# Reshaping a helical minibinder against methyltransferase H

The surface this binder covers on ribosomal RNA large subunit methyltransferase H, from Bacillota, is built from helices and neighbouring loops. Leucines and aromatic rings form a nonpolar stretch, with glutamates and arginines alongside.

Target sequence: MKITIVCAGKIKEKYLRDGIAEYEKRLRPYADLRTIEITEERMKDKPSAAEKTETIRREGERLAAQVPQGAYIIVLDVGGAALSSEELSAKIDHLAVTGESHIVFLIGGPFGLADELRYRADLRLSFSHFTFPHQLIRLFLLEQIYRSFKISRGEPYHL

Starting binder sequence: SSEEERFKKLAEGIYRMSVAHYKEQHGKEELSKEELREIYRELHPIMVKMLLQLKSDEYVRKFQ

Nothing here was tested at the bench: all structures and effects on binding are a model's predictions. Each trial alters the reference, meaning the best design so far, and is compared with it.

## Trial 1: E42D/L43F/L54I

On the binder's second helix, E42 rests against the target's F130, L43 meets its F132, and L54 grazes its R26. The predicted annotation for E42D/L43F/L54I is strongly affinity-reducing.

The variant cannot be placed on the target with confidence, so contacts offer no explanation. The starting design remains the reference.

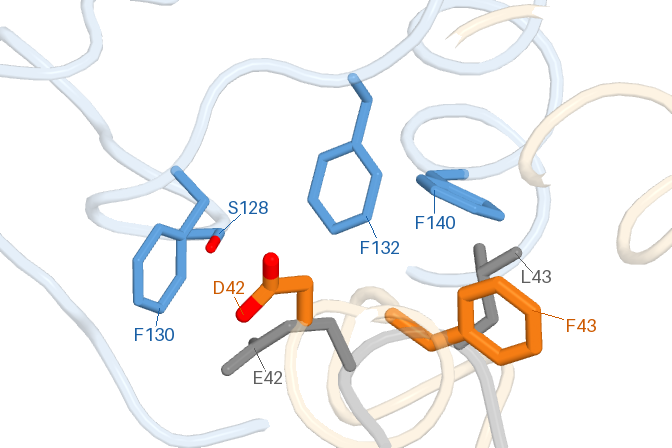
E42D and L43F near the target's S128, F130, F132 and F140, with old side chains gray, new ones orange and target residues blue. These views use one predicted model apiece and draw its polar contacts as dashes; the text follows the consensus of the predictions, so the two can differ.

## Trial 2: I14V/Q53E

I14, on the binder's first helix, touches the target's L136, L139 and F140. Q53, on the second, hydrogen-bonds to the target's Y23 and E143 and lies against Y146. With I14V/Q53E, computed affinity improves on the reference.

The smaller V14 keeps only L136. E53 retains the hydrogen bond to Y23, adds a backbone hydrogen bond with the target's R26 and forms a salt bridge with its R147. That charge pairing plausibly outweighs repulsion from nearby E143, although neither substitution is tested alone. Both are carried forward.

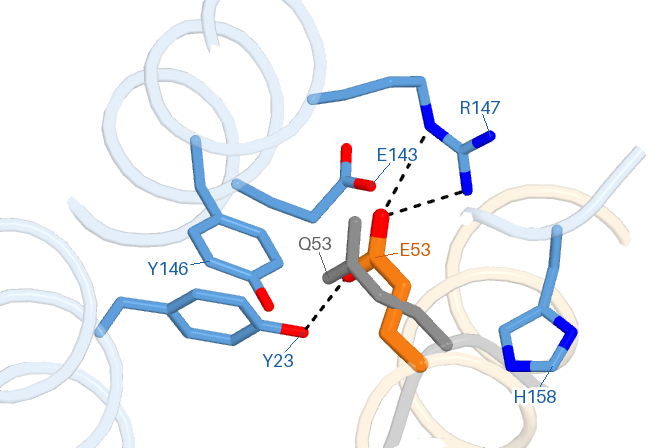
Q53E among the target's Y23, E143, Y146, R147 and H158.

## Trial 3: V14I/M17K/E53Q

This trial reverses both of those substitutions and replaces the binder's M17, which lies against the target's L16, P133 and L136. In the V14I/M17K/E53Q variant, binding is predicted to be about as strong as in the reference.

I14 regains L139 and F140, while Q53 loses the salt bridge. K17 keeps methionine's partners, presumably through its long hydrocarbon stem, and pairs with the target's E13. Gains and losses may cancel, and the reference stays.

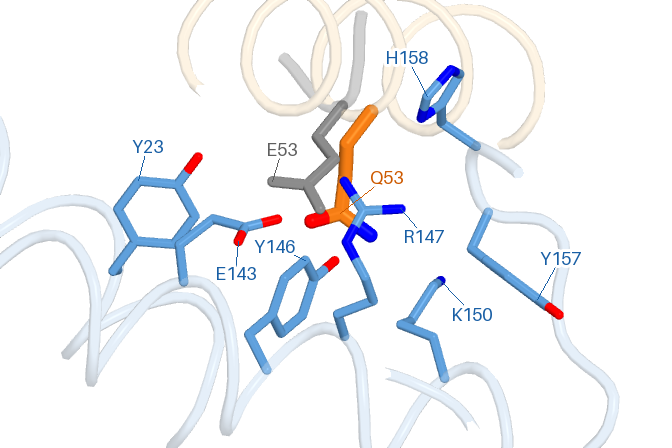
E53Q beside the target's Y23, E143, Y146 and R147.

## Trial 4: Y22P/E38Q/L43A

The binder's Y22 and E38 both touch the target's F130, while L43 contacts its F132 and F140. Making the Y22P/E38Q/L43A change brings a steep decline in predicted binding.

No reliable bound arrangement emerges. Proline can disrupt a helix and alanine removes most of leucine's nonpolar surface, but either explanation is conjecture.

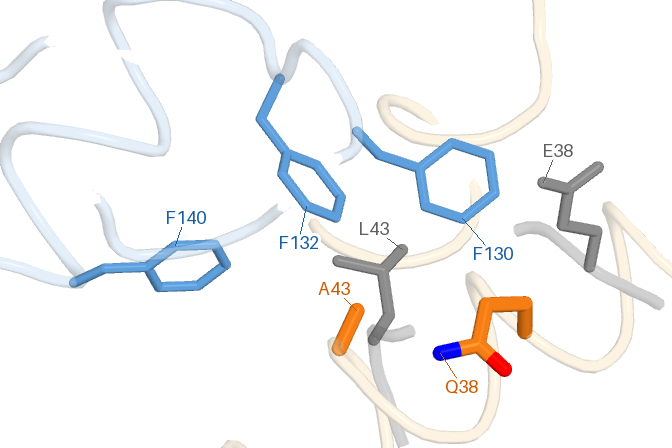
L43A and E38Q near the target's F130, F132 and F140.

## Trial 5: G13N/S18A

On the first helix, the binder's G13 makes a backbone hydrogen bond to the target's Y15, and S18 skims its F132 and L136. G13N/S18A is predicted to be strongly affinity-reducing.

A18 settles against F132. N13 touches Y15 without the hydrogen bond, and the binder's L10 loses the target's L16 and L139. Adding a side chain where glycine had none may hold the helix away from the surface.

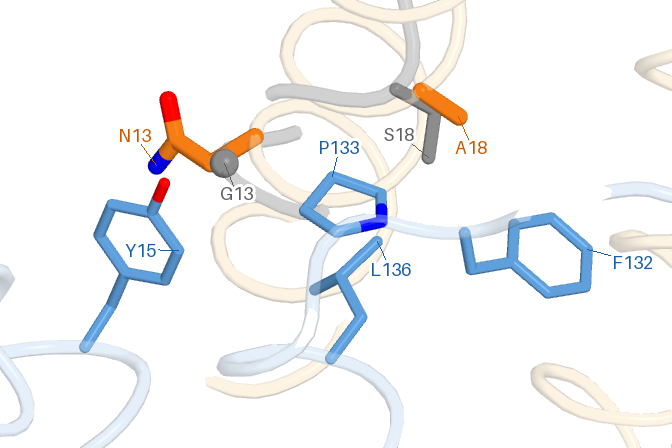
S18A and G13N with the target's Y15, F132, P133 and L136.

## Trial 6: E3Q/R16T/L54Y

These binder positions are peripheral in the reference: E3 has no lasting partner, R16 brushes the target's Y15, and L54 only skirts its E22, Y23 and R26. For E3Q/R16T/L54Y, modelled affinity is an improvement over the reference.

Y54 now lies against E22 and Y23, Q3 lightly meets E22 and R26, and T16 stays clear of the target. The larger ring may fill space that leucine left open, and glutamine removes a negative charge near E22. The credit cannot be divided, and all three substitutions enter the reference.

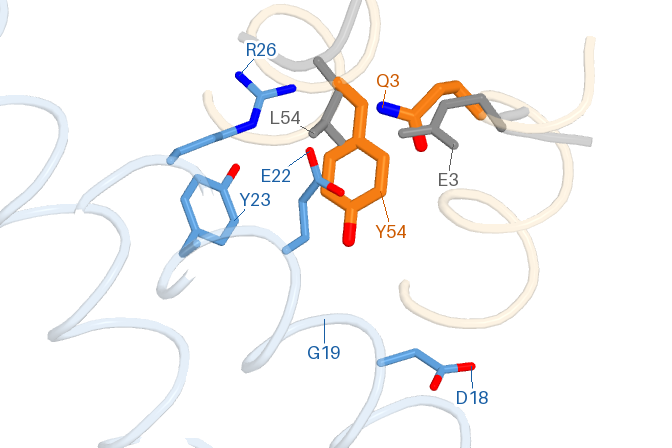
L54Y and E3Q near the target's G19, E22, Y23 and R26.

## Trial 7: G13N/M17E/S18A

The binder's G13 bonds to the target's Y15, M17 covers its L16, P133 and L136, and S18 sits at the fringe of F132. The G13N/M17E/S18A variant is expected to bind far more weakly than the reference.

The backbone bond disappears, A18 meets F132, and E17 keeps only L136. Lysine preserved the contacts at 17, so glutamate's shorter stem or negative charge may be unsuitable, though G13N confounds the comparison.

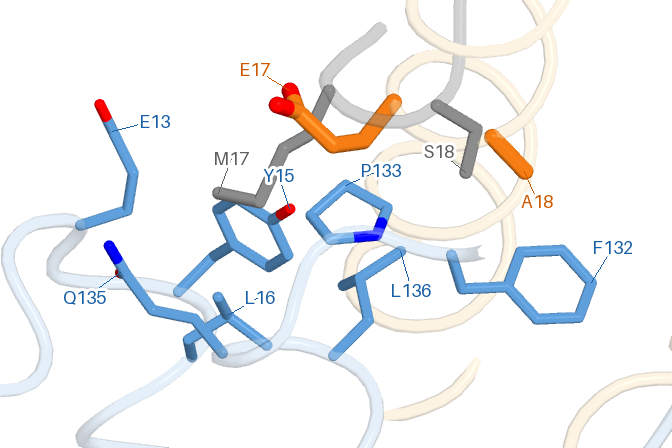
M17E and S18A near the target's E13, L16, F132, P133 and L136.

## Trial 8: G13N/S18A/M50F

Here the substitutions at the binder's G13 and S18, beside the target's Y15 and F132, join one at M50. This second-helix methionine reaches the target's Y23, L139, F140 and E143. The computed outcome of G13N/S18A/M50F is a large decline in binding.

The binder moves on the surface, and F50 retains only Y23. A rigid ring may fit less readily than flexible methionine, but G13N/S18A fared badly without it.

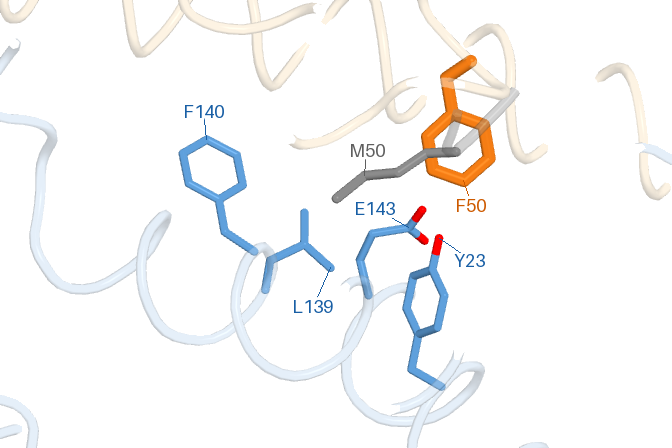
M50F among the target's Y23, L139, F140 and E143.

## Trial 9: L10F/T16R

The binder's L10 nestles among the target's Y15, L16, G19 and L139, whereas T16 has no regular partner. The prediction marks L10F/T16R as sharply affinity-reducing.

F10 keeps Y15 and L139 but loses L16 and G19, and the binder's V14 gives up a contact it makes with the target's F140 in this reference. Since R16 stays off the target, poor accommodation of the ring is the likelier cause.

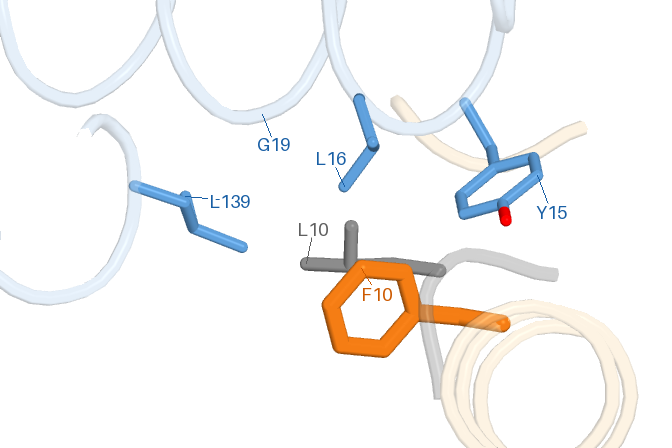
L10F against the target's Y15, L16, G19 and L139.

## Trial 10: L10F/G13N

The binder's L10 and G13, one helical turn apart, both engage the target's Y15. With L10F/G13N, predicted affinity falls far below the reference.

F10 again misses L16 and G19, and the binder's Y54 loses the target's E22 and Y23. N13 keeps the backbone hydrogen bond this time, so preserving that bond is apparently not enough.

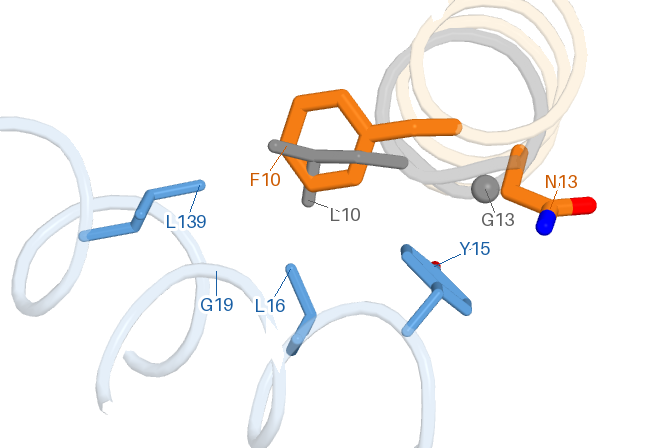
L10F and G13N beside the target's Y15, L16, G19 and L139.

## Trial 11: G13N/M17E/V48P

The binder's G13 and M17 face the target around Y15 and L16, while V48, in the second helix, makes no sustained contact. In the G13N/M17E/V48P variant, modelled binding is much weaker than in the reference.

The binder sits differently, with E17 leaving methionine's partners for Y15 and P48 grazing the target's E143 and R147. Proline cannot donate a helical backbone hydrogen bond, which may compound the disturbance along the first helix.

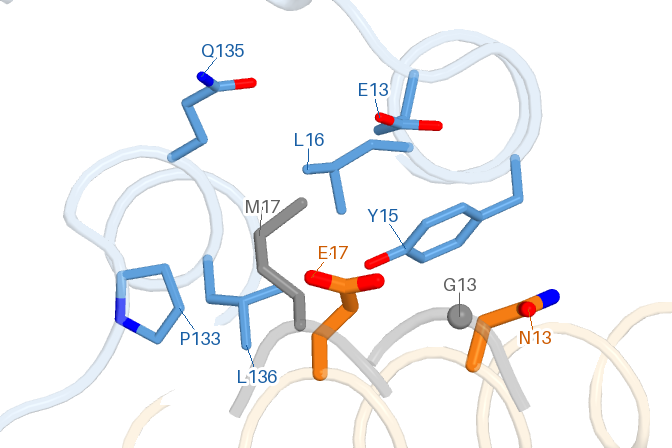
M17E and G13N near the target's E13, Y15, L16, P133 and L136.

## Trial 12: Q3E/M50F

The binder's Q3 lightly touches the target's E22 and R26, and M50 spans its Y23, L139, F140 and E143. Changing them to Q3E/M50F causes a large drop in predicted binding.

E3 drifts out of contact, F50 loses F140, and the binder's E53 gives up its hydrogen bonds with Y23 and R26. The ring may be disturbing its polar neighbour, though Q3E could also contribute.

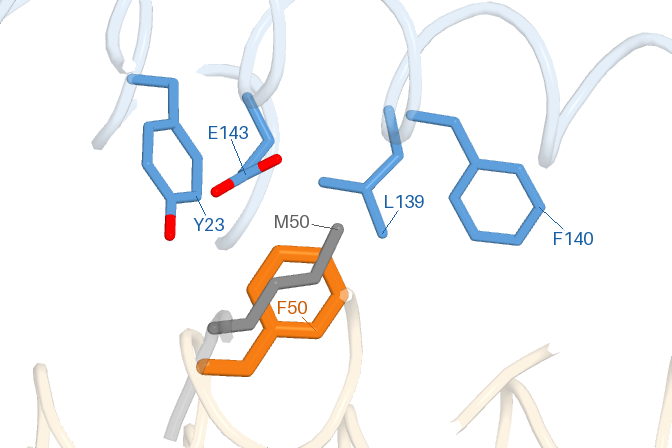
M50F beside the target's Y23, L139, F140 and E143.

## Trial 13: Q3E/L10F/M50F

The same two binder positions change along with L10, which shares the target's L139 with M50. The computed annotation for Q3E/L10F/M50F is heavily affinity-reducing.

F50 keeps all of methionine's partners here, so lost packing at 50 is not a general explanation. F10 again lacks the target's L16 and G19. As in the earlier M50F variants, the binder's E53 loses its hydrogen bond to the target's Y23, despite now gaining a salt bridge with R26.

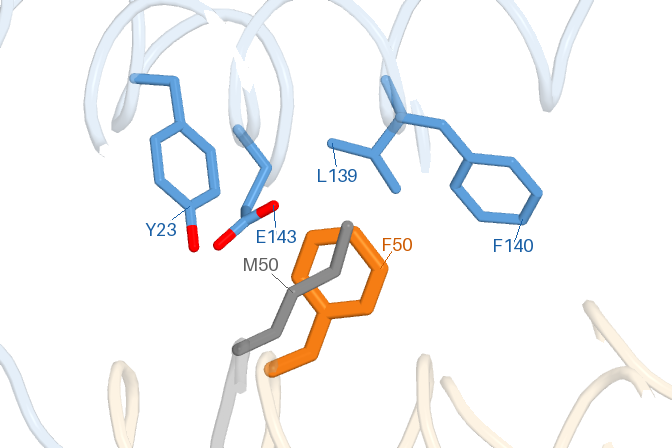
M50F with the target's Y23, L139, F140 and E143 around it.

## Trial 14: F7R/L10F

The binder's F7 has no persistent contact with the target, while L10, a turn along, fits against the target's Y15, L16, G19 and L139. Expected affinity for F7R/L10F shows a steep decline from the reference.

R7 finds no partner. As in each earlier L10F variant, F10 loses L16 and G19 and the binder's V14 loses the target's F140. This recurring pattern suggests that the ring changes how the first helix sits.

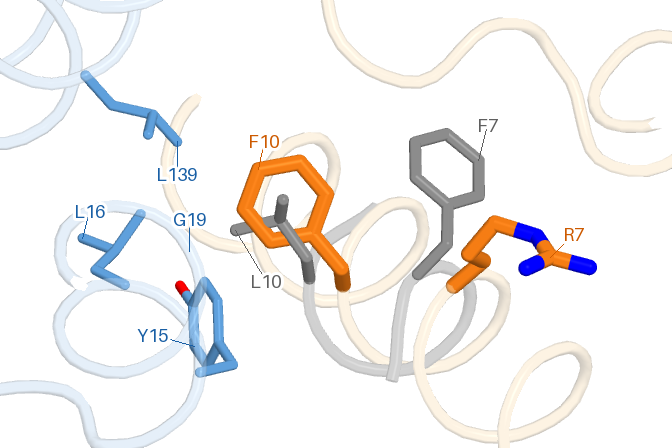
L10F and F7R near the target's Y15, L16, G19 and L139.

## Trial 15: Q25N/I46T/Y54F

The binder's Q25 touches the target's T131, I46 lies across its F132 and F140, and Y54 meets its E22 and Y23. The Q25N/I46T/Y54F variant is predicted to bind more weakly than the reference.

F54 keeps both partners, so those contacts do not need the hydroxyl. The shorter N25 hardly reaches T131, and the smaller, more polar T46 loses F132. These two losses are the more plausible causes.

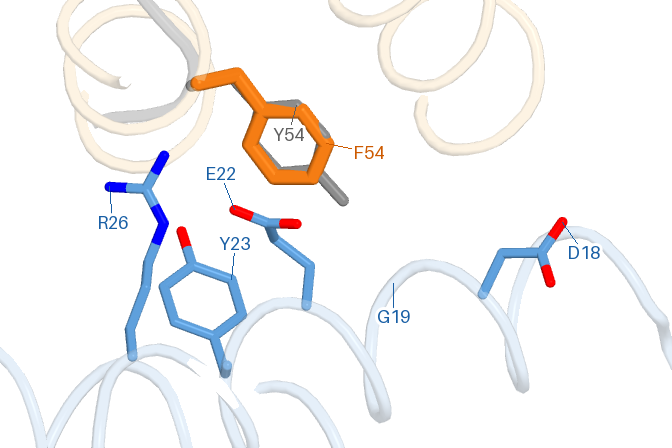
Y54F next to the target's G19, E22, Y23 and R26.

## Trial 16: Q3E/V14I/E53Q

Three binder positions return to their starting residues. Q3 skims the target's E22 and R26, V14 touches its L136 and F140, and E53 bonds with Y23, R26 and R147. The modelled outcome of Q3E/V14I/E53Q is a large decline in binding.

E3 only brushes R26 and I14 adds L139, but Q53 keeps just the target's Y146. Losing the polar network at 53 probably matters. The same reversals at 14 and 53 were neutral in trial 3, where K17 may have compensated, although the reference also differed.

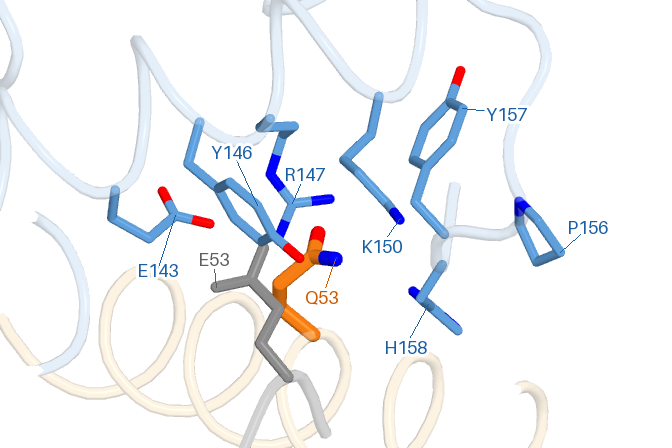
E53Q near the target's E143, Y146, R147 and H158.

## Trial 17: Q3E/G13N

The binder's Q3 lies at the edge of the interface, near the target's E22 and R26, and G13 bonds to its Y15. Q3E/G13N is annotated as strongly affinity-reducing in the prediction.

E3 makes no lasting contact, N13 loses the backbone bond, and the binder's L10 parts from the target's L16 and G19. Crowding at 13 again fits, though an effect of Q3E cannot be excluded.

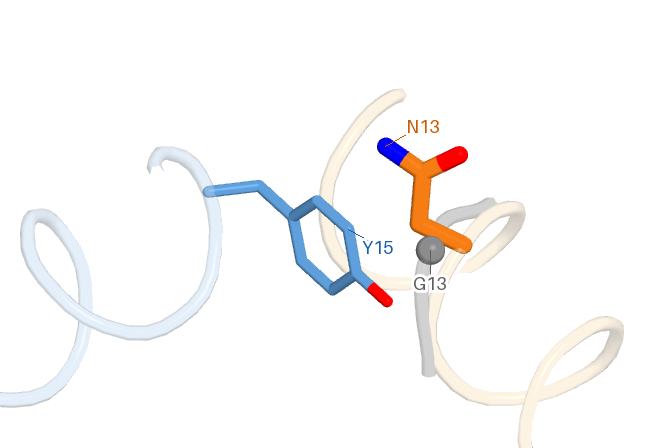
G13N beside the target's Y15.

## Trial 18: G13N/M17E

The binder's G13 adjoins the target's Y15, and M17, a turn later, covers its L16, P133 and L136. For G13N/M17E, computed affinity lies far below the reference.

N13 touches Y15 without the backbone bond, E17 makes only glancing contacts, and the binder's L10 loses the target's L16. The first helix appears less well seated, and no variant separates M17E from G13N.

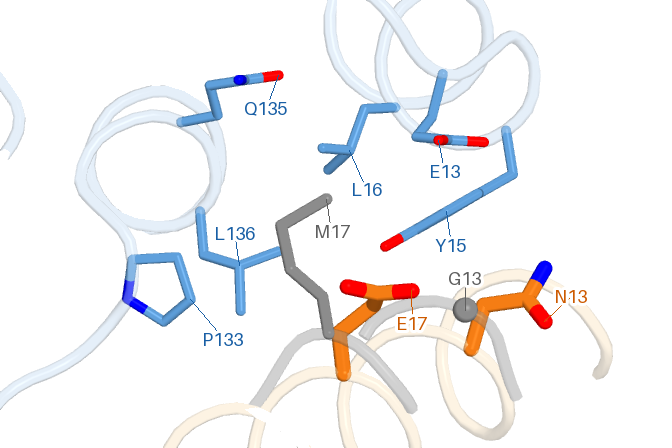
M17E and G13N among the target's E13, Y15, L16, P133 and L136.

## Trial 19: L10W/H21E/L43M

The binder's L10 sits by the target's Y15 and L16, H21 rests on its F132 and P133, and L43 meets F132 and F140. In the L10W/H21E/L43M variant, binding is predicted to be far weaker than in the reference.

The complex is too uncertain for contacts to be read. Tryptophan is bulkier than the phenylalanine already tried at 10 and may not fit, but any of the substitutions could be responsible.

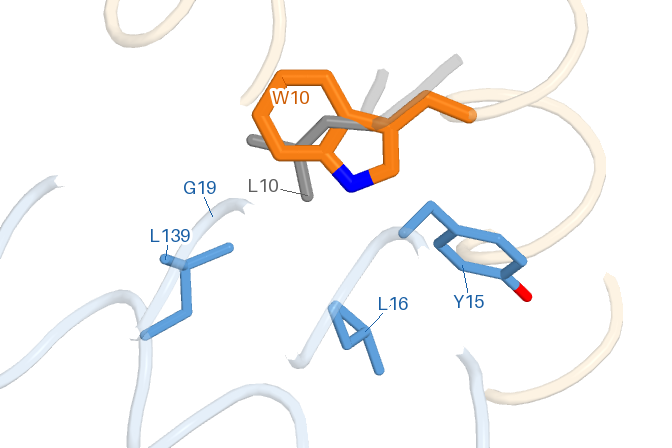
L10W near the target's Y15, L16, G19 and L139.

## The resulting design

The best design is the one from trial 6, carrying E3Q/I14V/R16T/Q53E/L54Y. It is predicted to bind far better than the start, and its interface is modelled with confidence.

Final binder sequence: SSQEERFKKLAEGVYTMSVAHYKEQHGKEELSKEELREIYRELHPIMVKMLLEYKSDEYVRKFQ

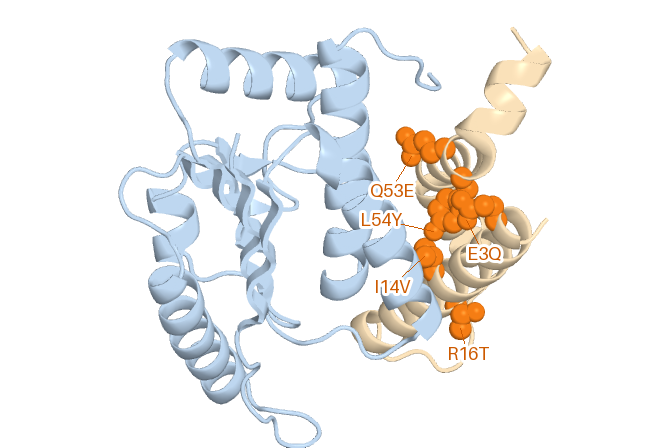
The whole final complex, with the target pale blue, the binder pale orange and side chains that differ from the start as orange spheres.

## What this target wants from a binder

On the binder's first helix, the predictions favor leucine at 10 and glycine at 13, close against the target's Y15 and L16. Valine at 14 and a long side chain at 17 cover the target's L136. Methionine serves at 17, and lysine appears tolerated.

On the second helix, they favor aliphatic L43 and I46 against the target's F132 and F140, and flexible M50 between its Y23 and L139. Glutamate at 53 can pair with the target's R147 and hydrogen-bond to Y23, while an aromatic ring at 54 reaches E22 and Y23. The binder's H21, Y22, E38, I39 and E42 cover the loop bearing the target's F130 and F132, although their individual importance is unresolved.

The predictions argue most consistently against asparagine at 13, aromatic rings at 10 and phenylalanine at 50. Glutamate at 3 or 17, helical prolines and replacements for L43 also deserve caution. All were tried only in combination, so these warnings are inferences. Overall, the models favor keeping the snug nonpolar centre and adding complementary charge and ring contacts around it.